Antibody mutations against an archaeal cytidine deaminase

The target was a cytidine deaminase from an unclassified Candidatus Heimdallarchaeota organism, possibly just one domain of the protein. The site was the end of a helix and the loop following it, plus a few residues from nearby loops. All structures and binding outcomes here came from computation, and none was measured.

Target sequence: MEEDMILKLKKIAKEAMSKAYAPYSGFIVGAALLSEDEQIFSGCNIENKSLTPTVCAERTAIFKAISEGVLNFKAMGIITTDDNFTAPCGVCRQVMSEFMDDNFKIILFNNKGESKKYDFGYFFKGRFEPNSKIGNKKN

Starting antibody Fv: VH: QVQLVQSGAEVRKPGASVKVSCKASGDTSYYHITSWVRQAPGQGLEWMGSIQNPRFPAAYAQKFQGRVTITADESTSTAYMELSSLRSEDTAIYYCARTGSGSPFLASWGKGTLVTVSS VL: DIQMTQSPSTLSASIGDRVTITCRASEGIDDKLAWYQQKPGKAPKLLIYKADSLQSGAPSRFSGSGSGTDFTLTISSLQPDDFATYYCQQAKDLSRTFGGGTKLEIK

A model of the two together, with the target as the first chain:
């Protein structure tokens, strides 16, 4: 993936992060989801008083894209206000596994402007398969 | 480090309104939540309300709902609290306080603004 | 709004004493509890966050414990600088209410 696209994803994720609704934690996250046809869908975290209804930035971006009819993705940039790199949480990894293969690119940005690149398969080993191993052949 | 500079002391009559400002300086680039907390003479701390992002409604303590308005201007790093229909019981020091990065807890405090309500 | 009940309201103690102050929430707040110290004529200062984490620059003789509804601030060996008023505050919901305070006085 080209460096100019990585910088574009960073910029869009950072703009999305500034729109977060995080009154309970003050911790904000932005995401920029890149489709195969090079559309970009942004998302920010949207907190709820109870933990379960909280929607992370990653899921906000994915749900936006899906609801607009876009189903094929190649990368996501994720930025936080943390000096450390923040990987997607388990719920977000599970949602991503529904639409993304192991080669989907994840770029993590920290508060210092640094980045790390990963394949999704690094974060999500052993996809949930409610059927037998035979079910792995399709959704 | 963030410093919070509040506007000066105010004297008002019952029934009037007052608006207090809180300007942040120093390292203001991090994302934050600003709260307003008052303290009447000899009394405890009382949370009045908070604002994170001015595009969303501020949150207010039930006791002050309908009388307090909290706003923020991101371009000037300034938050505001306006209290209307003042009573003598509203005589207090009004603090602004700001969360630290990625935290809901109030790490930085202004020095307070004395508001005196007297006839 | 979540109500925070703090006890005792006033506590008299001597230098060197172990001091315990309690705070109770009207509903579960997980670990979303802070302790603040306030000296006369000064703004409050964050002392403990997330129930048990010591704020940078705070003396190690301060500790916090608890989760859910019941929380404790402990001073292991009271020093002259510790005579102040202490407040708990919940940050579980938007209401962010304070406890009534505990004034710690020299015996």
């Amino acid at each position: 993936m080209e460096e100019d696209m990585i910088l574009k994803l960073k910029k869009i994720a950072k703009e999305a992060m500034s729109k977060a609704y995080a009154p309970y934690s003050g911790f904000i996250v932005g995401a920029a989801l890149l489709s195969e046809d090079e559309q970009i869908f942004s998302g920010c975290n949207i907190e709820n008083k109870s933990l379960t209804p909280t929607v992370c930035a990653e899921r906000t971006a994915i749900f936006k894209a899906i609801s607009e009819g876009v189903l094929n993705f190649k990368a996501m940039g994720i930025i936080t206000t943390d000096d450390n790199f923040t990987a997607p949480c388990g719920v977000c990894r599970q949602v991503m596994s529904e639409f993304m293969d192991d080669n989907f690119k994840i770029i993590l940005f920290n508060n210092k402007g640094e980045s790390k690149k990963y394949d999704f398969g690094y974060f999500f080993k052993g996809r949930f398969e409610p059927n037998s191993k035979i079910g792995n052949k399709k959704n | 480090q963030v410093q919070l500079v509040q506007s000066g002391a105010e004297v008002r009559k019952p029934g009037a309104s007052v608006k207090v400002s809180c300007k942040a300086s120093g390292d203001t680039s991090y994302y934050h939540i600003t709260s307003w907390v008052r303290q009447a003479p000899g009394q405890g701390l009382e949370w009045m309300g908070s604002i994170q992002n001015p595009r969303f409604p501020a949150a207010y303590a039930q006791k002050f709902q309908g009388r307090v308005t909290i706003t923020a201007d991101e371009s000037t790093s300034t938050a505001y609290m306006e209290l209307s229909s003042l009573r003598s019981e509203d005589t207090a020091i009004y603090y602004c306080a700001r969360t630290g990065s990625g935290s809901p807890f109030l790490a930085s405090w202004g020095k307070g603004t004395l508001v005196t309500v007297s006839s | 709004d979540i109500q925070m009940t703090q006890s005792p309201s006033t506590l008299s103690a001597s230098i060197g004493d172990r001091v315990t102050i309690t705070c109770r929430a009207s509903e579960g707040i997980d670990d979303k509890l802070a302790w603040y110290q306030q000296k006369p004529g000064k703004a409050p200062k964050l002392l403990i966050y997330k129930a048990d984490s010591l704020q940078s620059g705070a003396p190690s003789r301060f500790s916090g414990s608890g989760s859910g509804t019941d929380f404790t601030l402990t001073i292991s060996s009271l020093q002259p600088d510790d005579f102040a008023t202490y407040y708990c505050q919940q940050a579980k919901d938007l209401s962010r209410t304070f406890g009534g305070g505990t004034k710690l006085e020299i015996k």

Numbering runs sequentially along each chain, without an antibody scheme. Antibody residues are marked heavy or light, and all others belong to the target.

In the starting model, heavy Tyr31 lay against Ile28, heavy Phe56 against Tyr21, and heavy Ile33 and heavy Gln52 against Pro23. Light Leu94 covered Pro23 and Tyr24, and light Asp93 formed a salt bridge with Lys49. Hydrogen bonds reached the target backbone from heavy Asn53 (to Ser18), heavy Gln52 (Ala22), heavy Ser103 (Ser25) and light Arg96 (Pro23). Each mutant was built from, and compared with, the best design so far, called the incumbent.

Heavy Asn53 to Lys, in CDR-H2, left predicted affinity about unchanged. The asparagine's hydrogen bond to the Ser18 backbone disappeared, and the lysine only grazed that residue. Heavy Arg55, however, gained a bond to the Lys19 backbone, which may have compensated. The incumbent stayed.

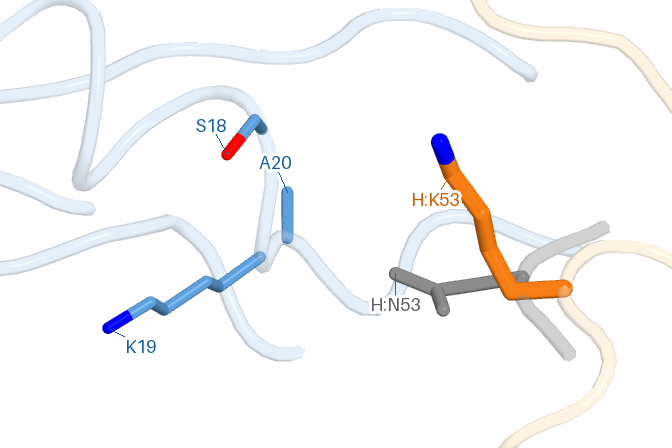
Heavy Asn53 to Lys beside Ser18, Lys19 and Ala20, with the old side chain gray, the new one orange and target residues blue. Dashes in these pictures mark polar contacts in a single prediction; some don't hold up in repeat predictions, and the text doesn't count them.

For heavy Ile33 to Asn, in CDR-H1, the predicted effect was roughly neutral, so the mutation was not kept. The isoleucine had rested on Pro23, whereas the polar asparagine found no steady partner. Heavy Arg55 again picked up the Lys19 backbone, perhaps offsetting the lost packing.

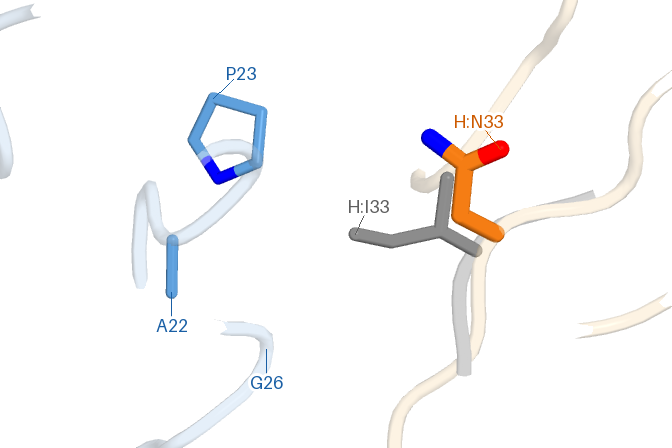
Heavy Ile33 to Asn, with Ala22, Pro23 and Gly26.

Light Leu94 to Asp, in CDR-L3, was disfavored by the calculation. The leucine had covered the rings of Pro23 and Tyr24, and the mutant could not be placed on the target reliably. A carboxylate is costly to strip of water and offers little nonpolar surface, so it was probably a poor partner for those rings.

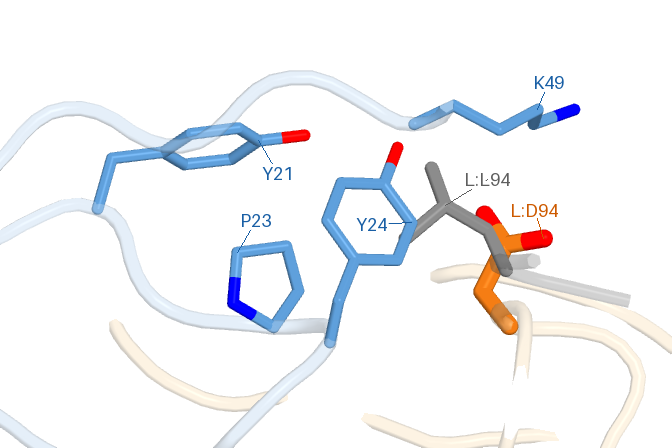
Light Leu94 to Asp, with Tyr21, Pro23, Tyr24 and Lys49.

Combining heavy Gln52 to Leu, heavy Ser101 to Thr and light Glu27 to Tyr gave a predicted loss. No dependable binding mode emerged. Heavy Gln52 had bonded to the Ala22 backbone, which a leucine side chain cannot do, while heavy Ser101 had only brushed Thr81 and light Glu27 had no steady contact. The glutamine was the likeliest cause, but it was never changed alone.

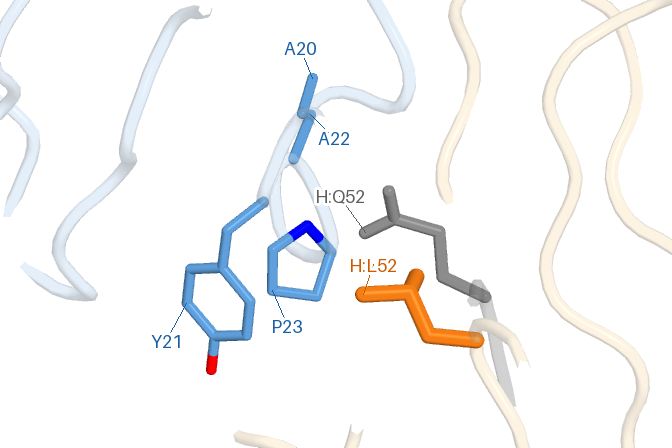
Heavy Gln52 to Leu, with Ala20, Tyr21, Ala22 and Pro23.

Light Arg96 to Met was predicted to diminish binding sharply. The arginine had hydrogen bonded to the Pro23 backbone, and without it the model could not settle on an arrangement. Methionine keeps much of the length but cannot donate a hydrogen bond, suggesting that the charged tip mattered more than the bulk.

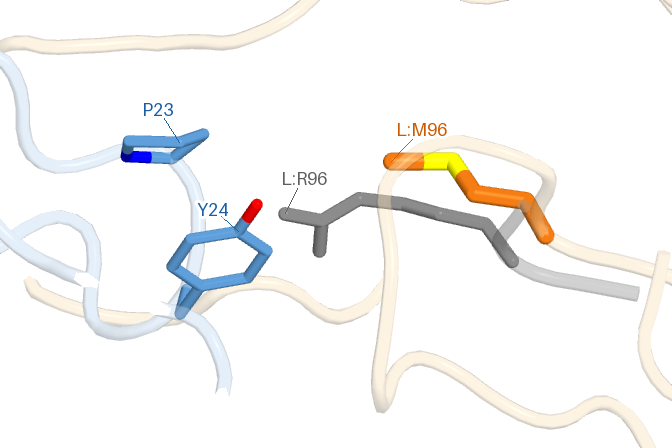
Light Arg96 to Met, with Pro23 and Tyr24.

With heavy Phe56 to Asn, in CDR-H2, predicted affinity decreased greatly. The phenyl ring had lain against Tyr21, and the mutant's position on the target was uncertain. A small amide presumably could not replace the broad, water-excluding contact between two aromatic side chains.

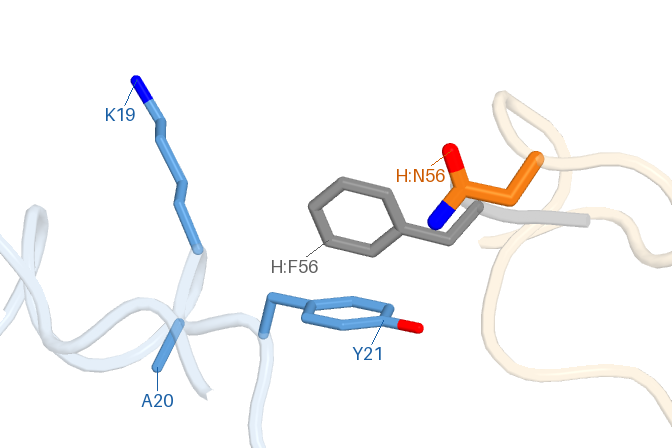
Heavy Phe56 to Asn, with Lys19, Ala20 and Tyr21.

Heavy Tyr31 to Ile, heavy Gly102 to Pro and light Arg96 to Tyr were, as a set, strongly disfavored by the calculation. There was no trustworthy complex to inspect. Losing light Arg96 had already been costly alone, but this mutant also removed the ring beside Ile28 and stiffened CDR-H3 where it skimmed Ser25, Gly26 and Phe27. Any of these could have contributed, and the starting design remained the incumbent.

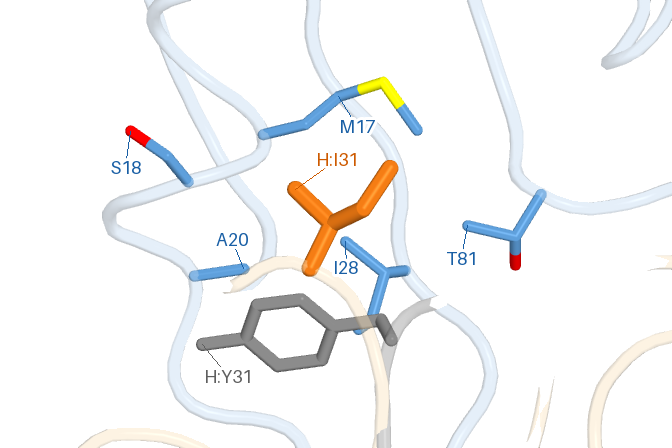
Heavy Tyr31 to Ile, with Met17, Ser18, Ala20, Ile28 and Thr81.

Heavy Tyr30 to Phe, heavy Phe56 to Tyr and heavy Phe105 to Tyr together produced a predicted gain, and this mutant became the incumbent. Heavy Tyr56 kept the Tyr21 contact, added Ala20 and hydrogen bonded to the Lys19 backbone. Heavy Phe30 now just reached Ser18, while heavy position 105 had no steady contact before or after. Elsewhere, heavy Ile33 gained Gly26 and light Arg96 gained a bond to the Tyr24 backbone. Adding a hydroxyl while preserving the ring at heavy 56 was a plausible explanation, though no mutant isolated it.

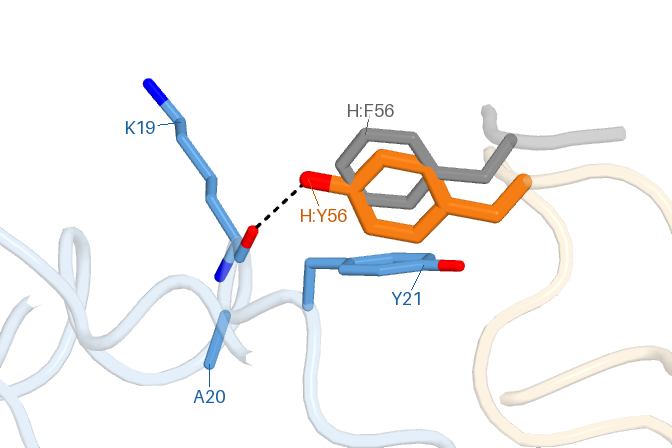
Heavy Phe56 to Tyr, with Lys19, Ala20 and Tyr21.

The predicted effect of heavy Tyr31 to Phe, heavy Tyr56 to Leu and light Asp93 to Trp was strongly negative. The model found no convincing placement. Heavy 56 lost both the ring that met Tyr21 and the hydroxyl available to Lys19, heavy 31 lost its hydroxyl, and a bulky indole replaced an aspartate that only grazed Tyr24 in this incumbent. The result fitted a need for an aromatic at heavy 56 without proving it.

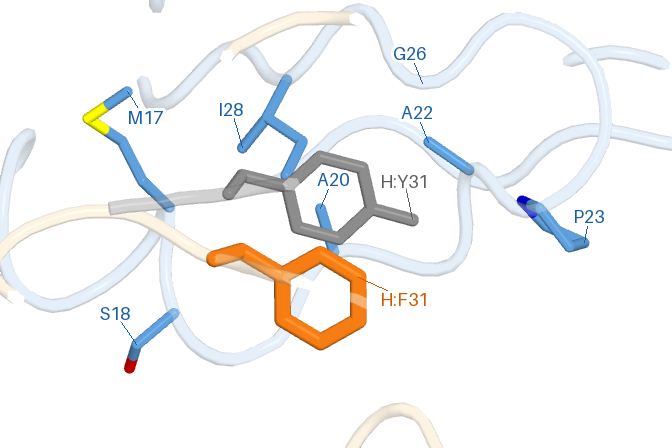
Heavy Tyr31 to Phe, with Met17, Ser18, Ala20, Ala22, Pro23, Gly26 and Ile28.

Heavy Ser101 to Leu, in CDR-H3, was predicted to boost binding and was carried forward. Where the serine had hardly reached Thr81, the leucine packed against it, and heavy Tyr31 gained contact with Met17. The longer nonpolar side chain probably filled a gap beside the threonine. The earlier threonine at heavy 101 had come with two other mutations, so it said little about this position.

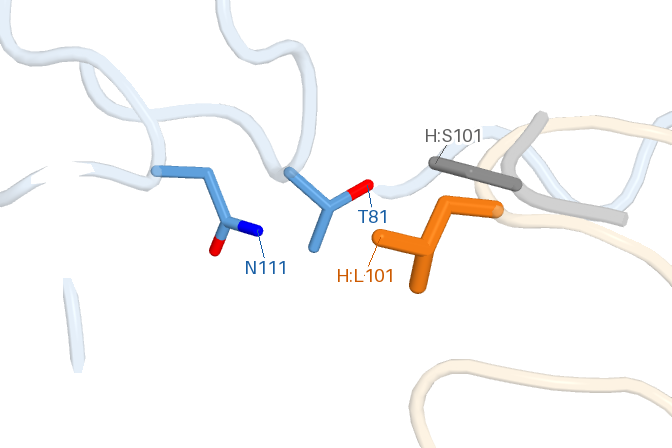
Heavy Ser101 to Leu, with Thr81 and Asn111.

Heavy Arg55 to Ala, in CDR-H2, brought a large predicted loss. In the incumbent the arginine lay along Lys19, and alanine made no steady contact. Both long side chains are positive, so their contact probably relied on their hydrocarbon stretches. The salt bridge from light Asp93 to Lys49, present in this incumbent, also vanished, hinting at a wider shift of the interface.

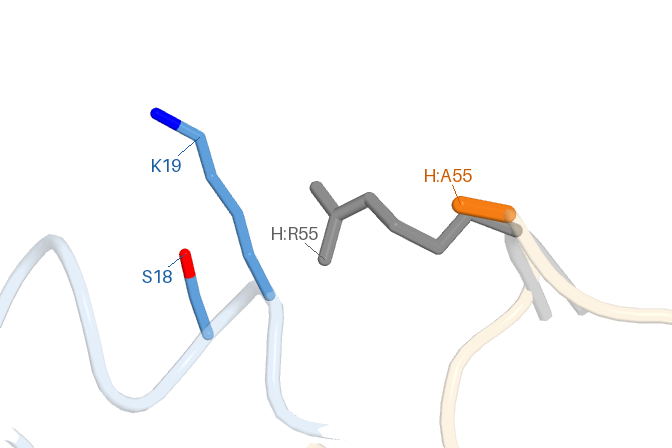
Heavy Arg55 to Ala, with Ser18 and Lys19.

Heavy Arg55 to Thr decreased predicted affinity too, though less severely. The Lys19 contact and the light Asp93 salt bridge were again lost, while a new bond from heavy Gln52 to the Ala20 backbone may have softened the cost. Threonine, like alanine, was apparently too short, and the arginine stayed.

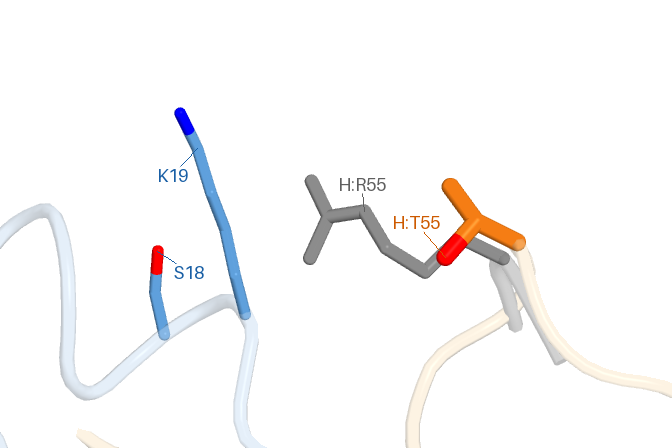
Heavy Arg55 to Thr, with Ser18 and Lys19.

Light Ser95 to Pro, in CDR-L3, was favored by the calculation and gave a new incumbent. Neither residue made steady contact with the target, so direct contacts did not explain the result. Elsewhere, light Asp93 gained packing with Lys49, heavy Gln52 gained packing with Ala22, and heavy Asn53 added a bond to the Ala20 backbone. Proline restricts the backbone and may have steadied the loop carrying light Asp93, Leu94 and Arg96.

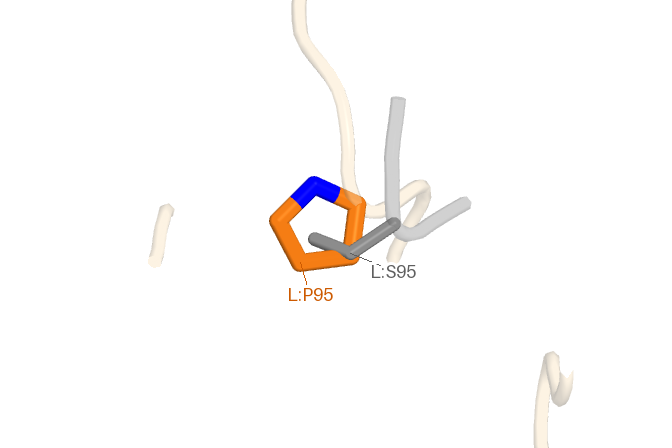
Light Ser95 to Pro, with no target residue close enough to be drawn.

Heavy Tyr31 to Phe, heavy Arg55 to Asn and heavy Gly102 to Arg jointly had a strongly negative predicted effect. Heavy Arg102 reached Phe27 and formed a salt bridge with Asp82, where the glycine had only skimmed the surface. But heavy Phe31 kept Ile28 while trading Met17 and Thr81 for Ser18, heavy Asn55 lost Lys19, and heavy Asn53 lost its Ala20 bond. Shortening heavy 55 may again have been the problem, although the three effects could not be separated. The new salt bridge did not rescue the set.

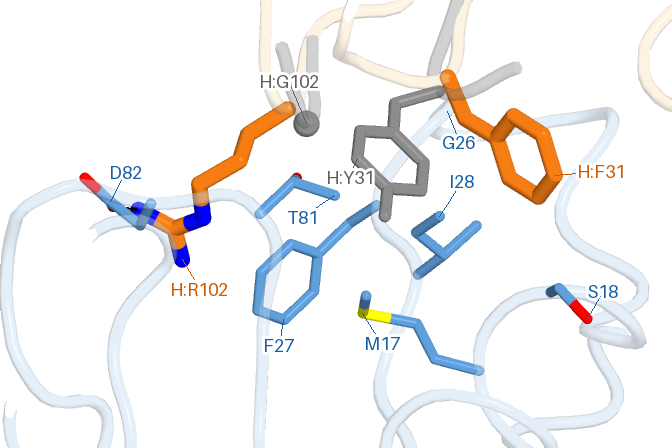
Heavy Tyr31 to Phe and heavy Gly102 to Arg, with Met17, Ser18, Gly26, Phe27, Ile28, Thr81 and Asp82.

The best design overall therefore carried heavy Tyr30 to Phe, heavy Phe56 to Tyr, heavy Ser101 to Leu, heavy Phe105 to Tyr and light Ser95 to Pro. It was strongly favored over the start by the calculation, with moderate confidence in its modelled interface.

Final antibody Fv: VH: QVQLVQSGAEVRKPGASVKVSCKASGDTSFYHITSWVRQAPGQGLEWMGSIQNPRYPAAYAQKFQGRVTITADESTSTAYMELSSLRSEDTAIYYCARTGLGSPYLASWGKGTLVTVSS VL: DIQMTQSPSTLSASIGDRVTITCRASEGIDDKLAWYQQKPGKAPKLLIYKADSLQSGAPSRFSGSGSGTDFTLTISSLQPDDFATYYCQQAKDLPRTFGGGTKLEIK

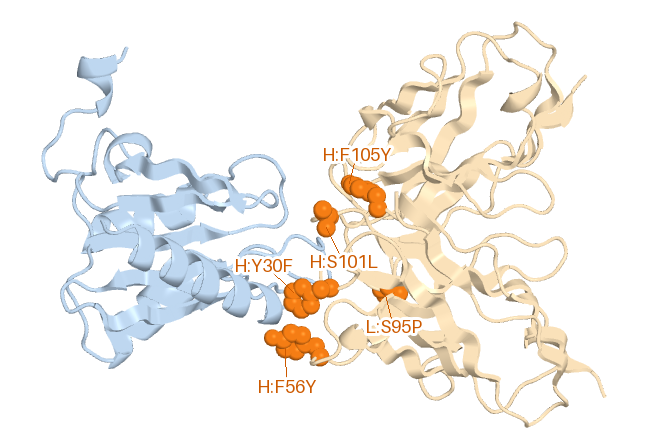
The whole final complex, with the target pale blue, the antibody pale orange and side chains that differ from the start as orange spheres.

Overall, the predictions favored a binder that covered the rings of Tyr21, Pro23 and Tyr24 while hydrogen bonding to the exposed backbone around them. The clearest preferences were an aromatic at heavy 56 against Tyr21, arginine at light 96 for the Pro23 and Tyr24 backbone, a nonpolar residue at light 94, and the long arginine at heavy 55 beside Lys19. Leucine at heavy 101 against Thr81 and proline at light 95 each added a predicted gain. Heavy Tyr31, heavy Gln52 and light Asp93 also carried contacts, but were only changed in combinations, while heavy 33 and 53 each tolerated the one substitution tried. The calculations argued against putting an acid or a small amide on the target's rings, shortening heavy 55, or removing the hydrogen bond donor at light 96.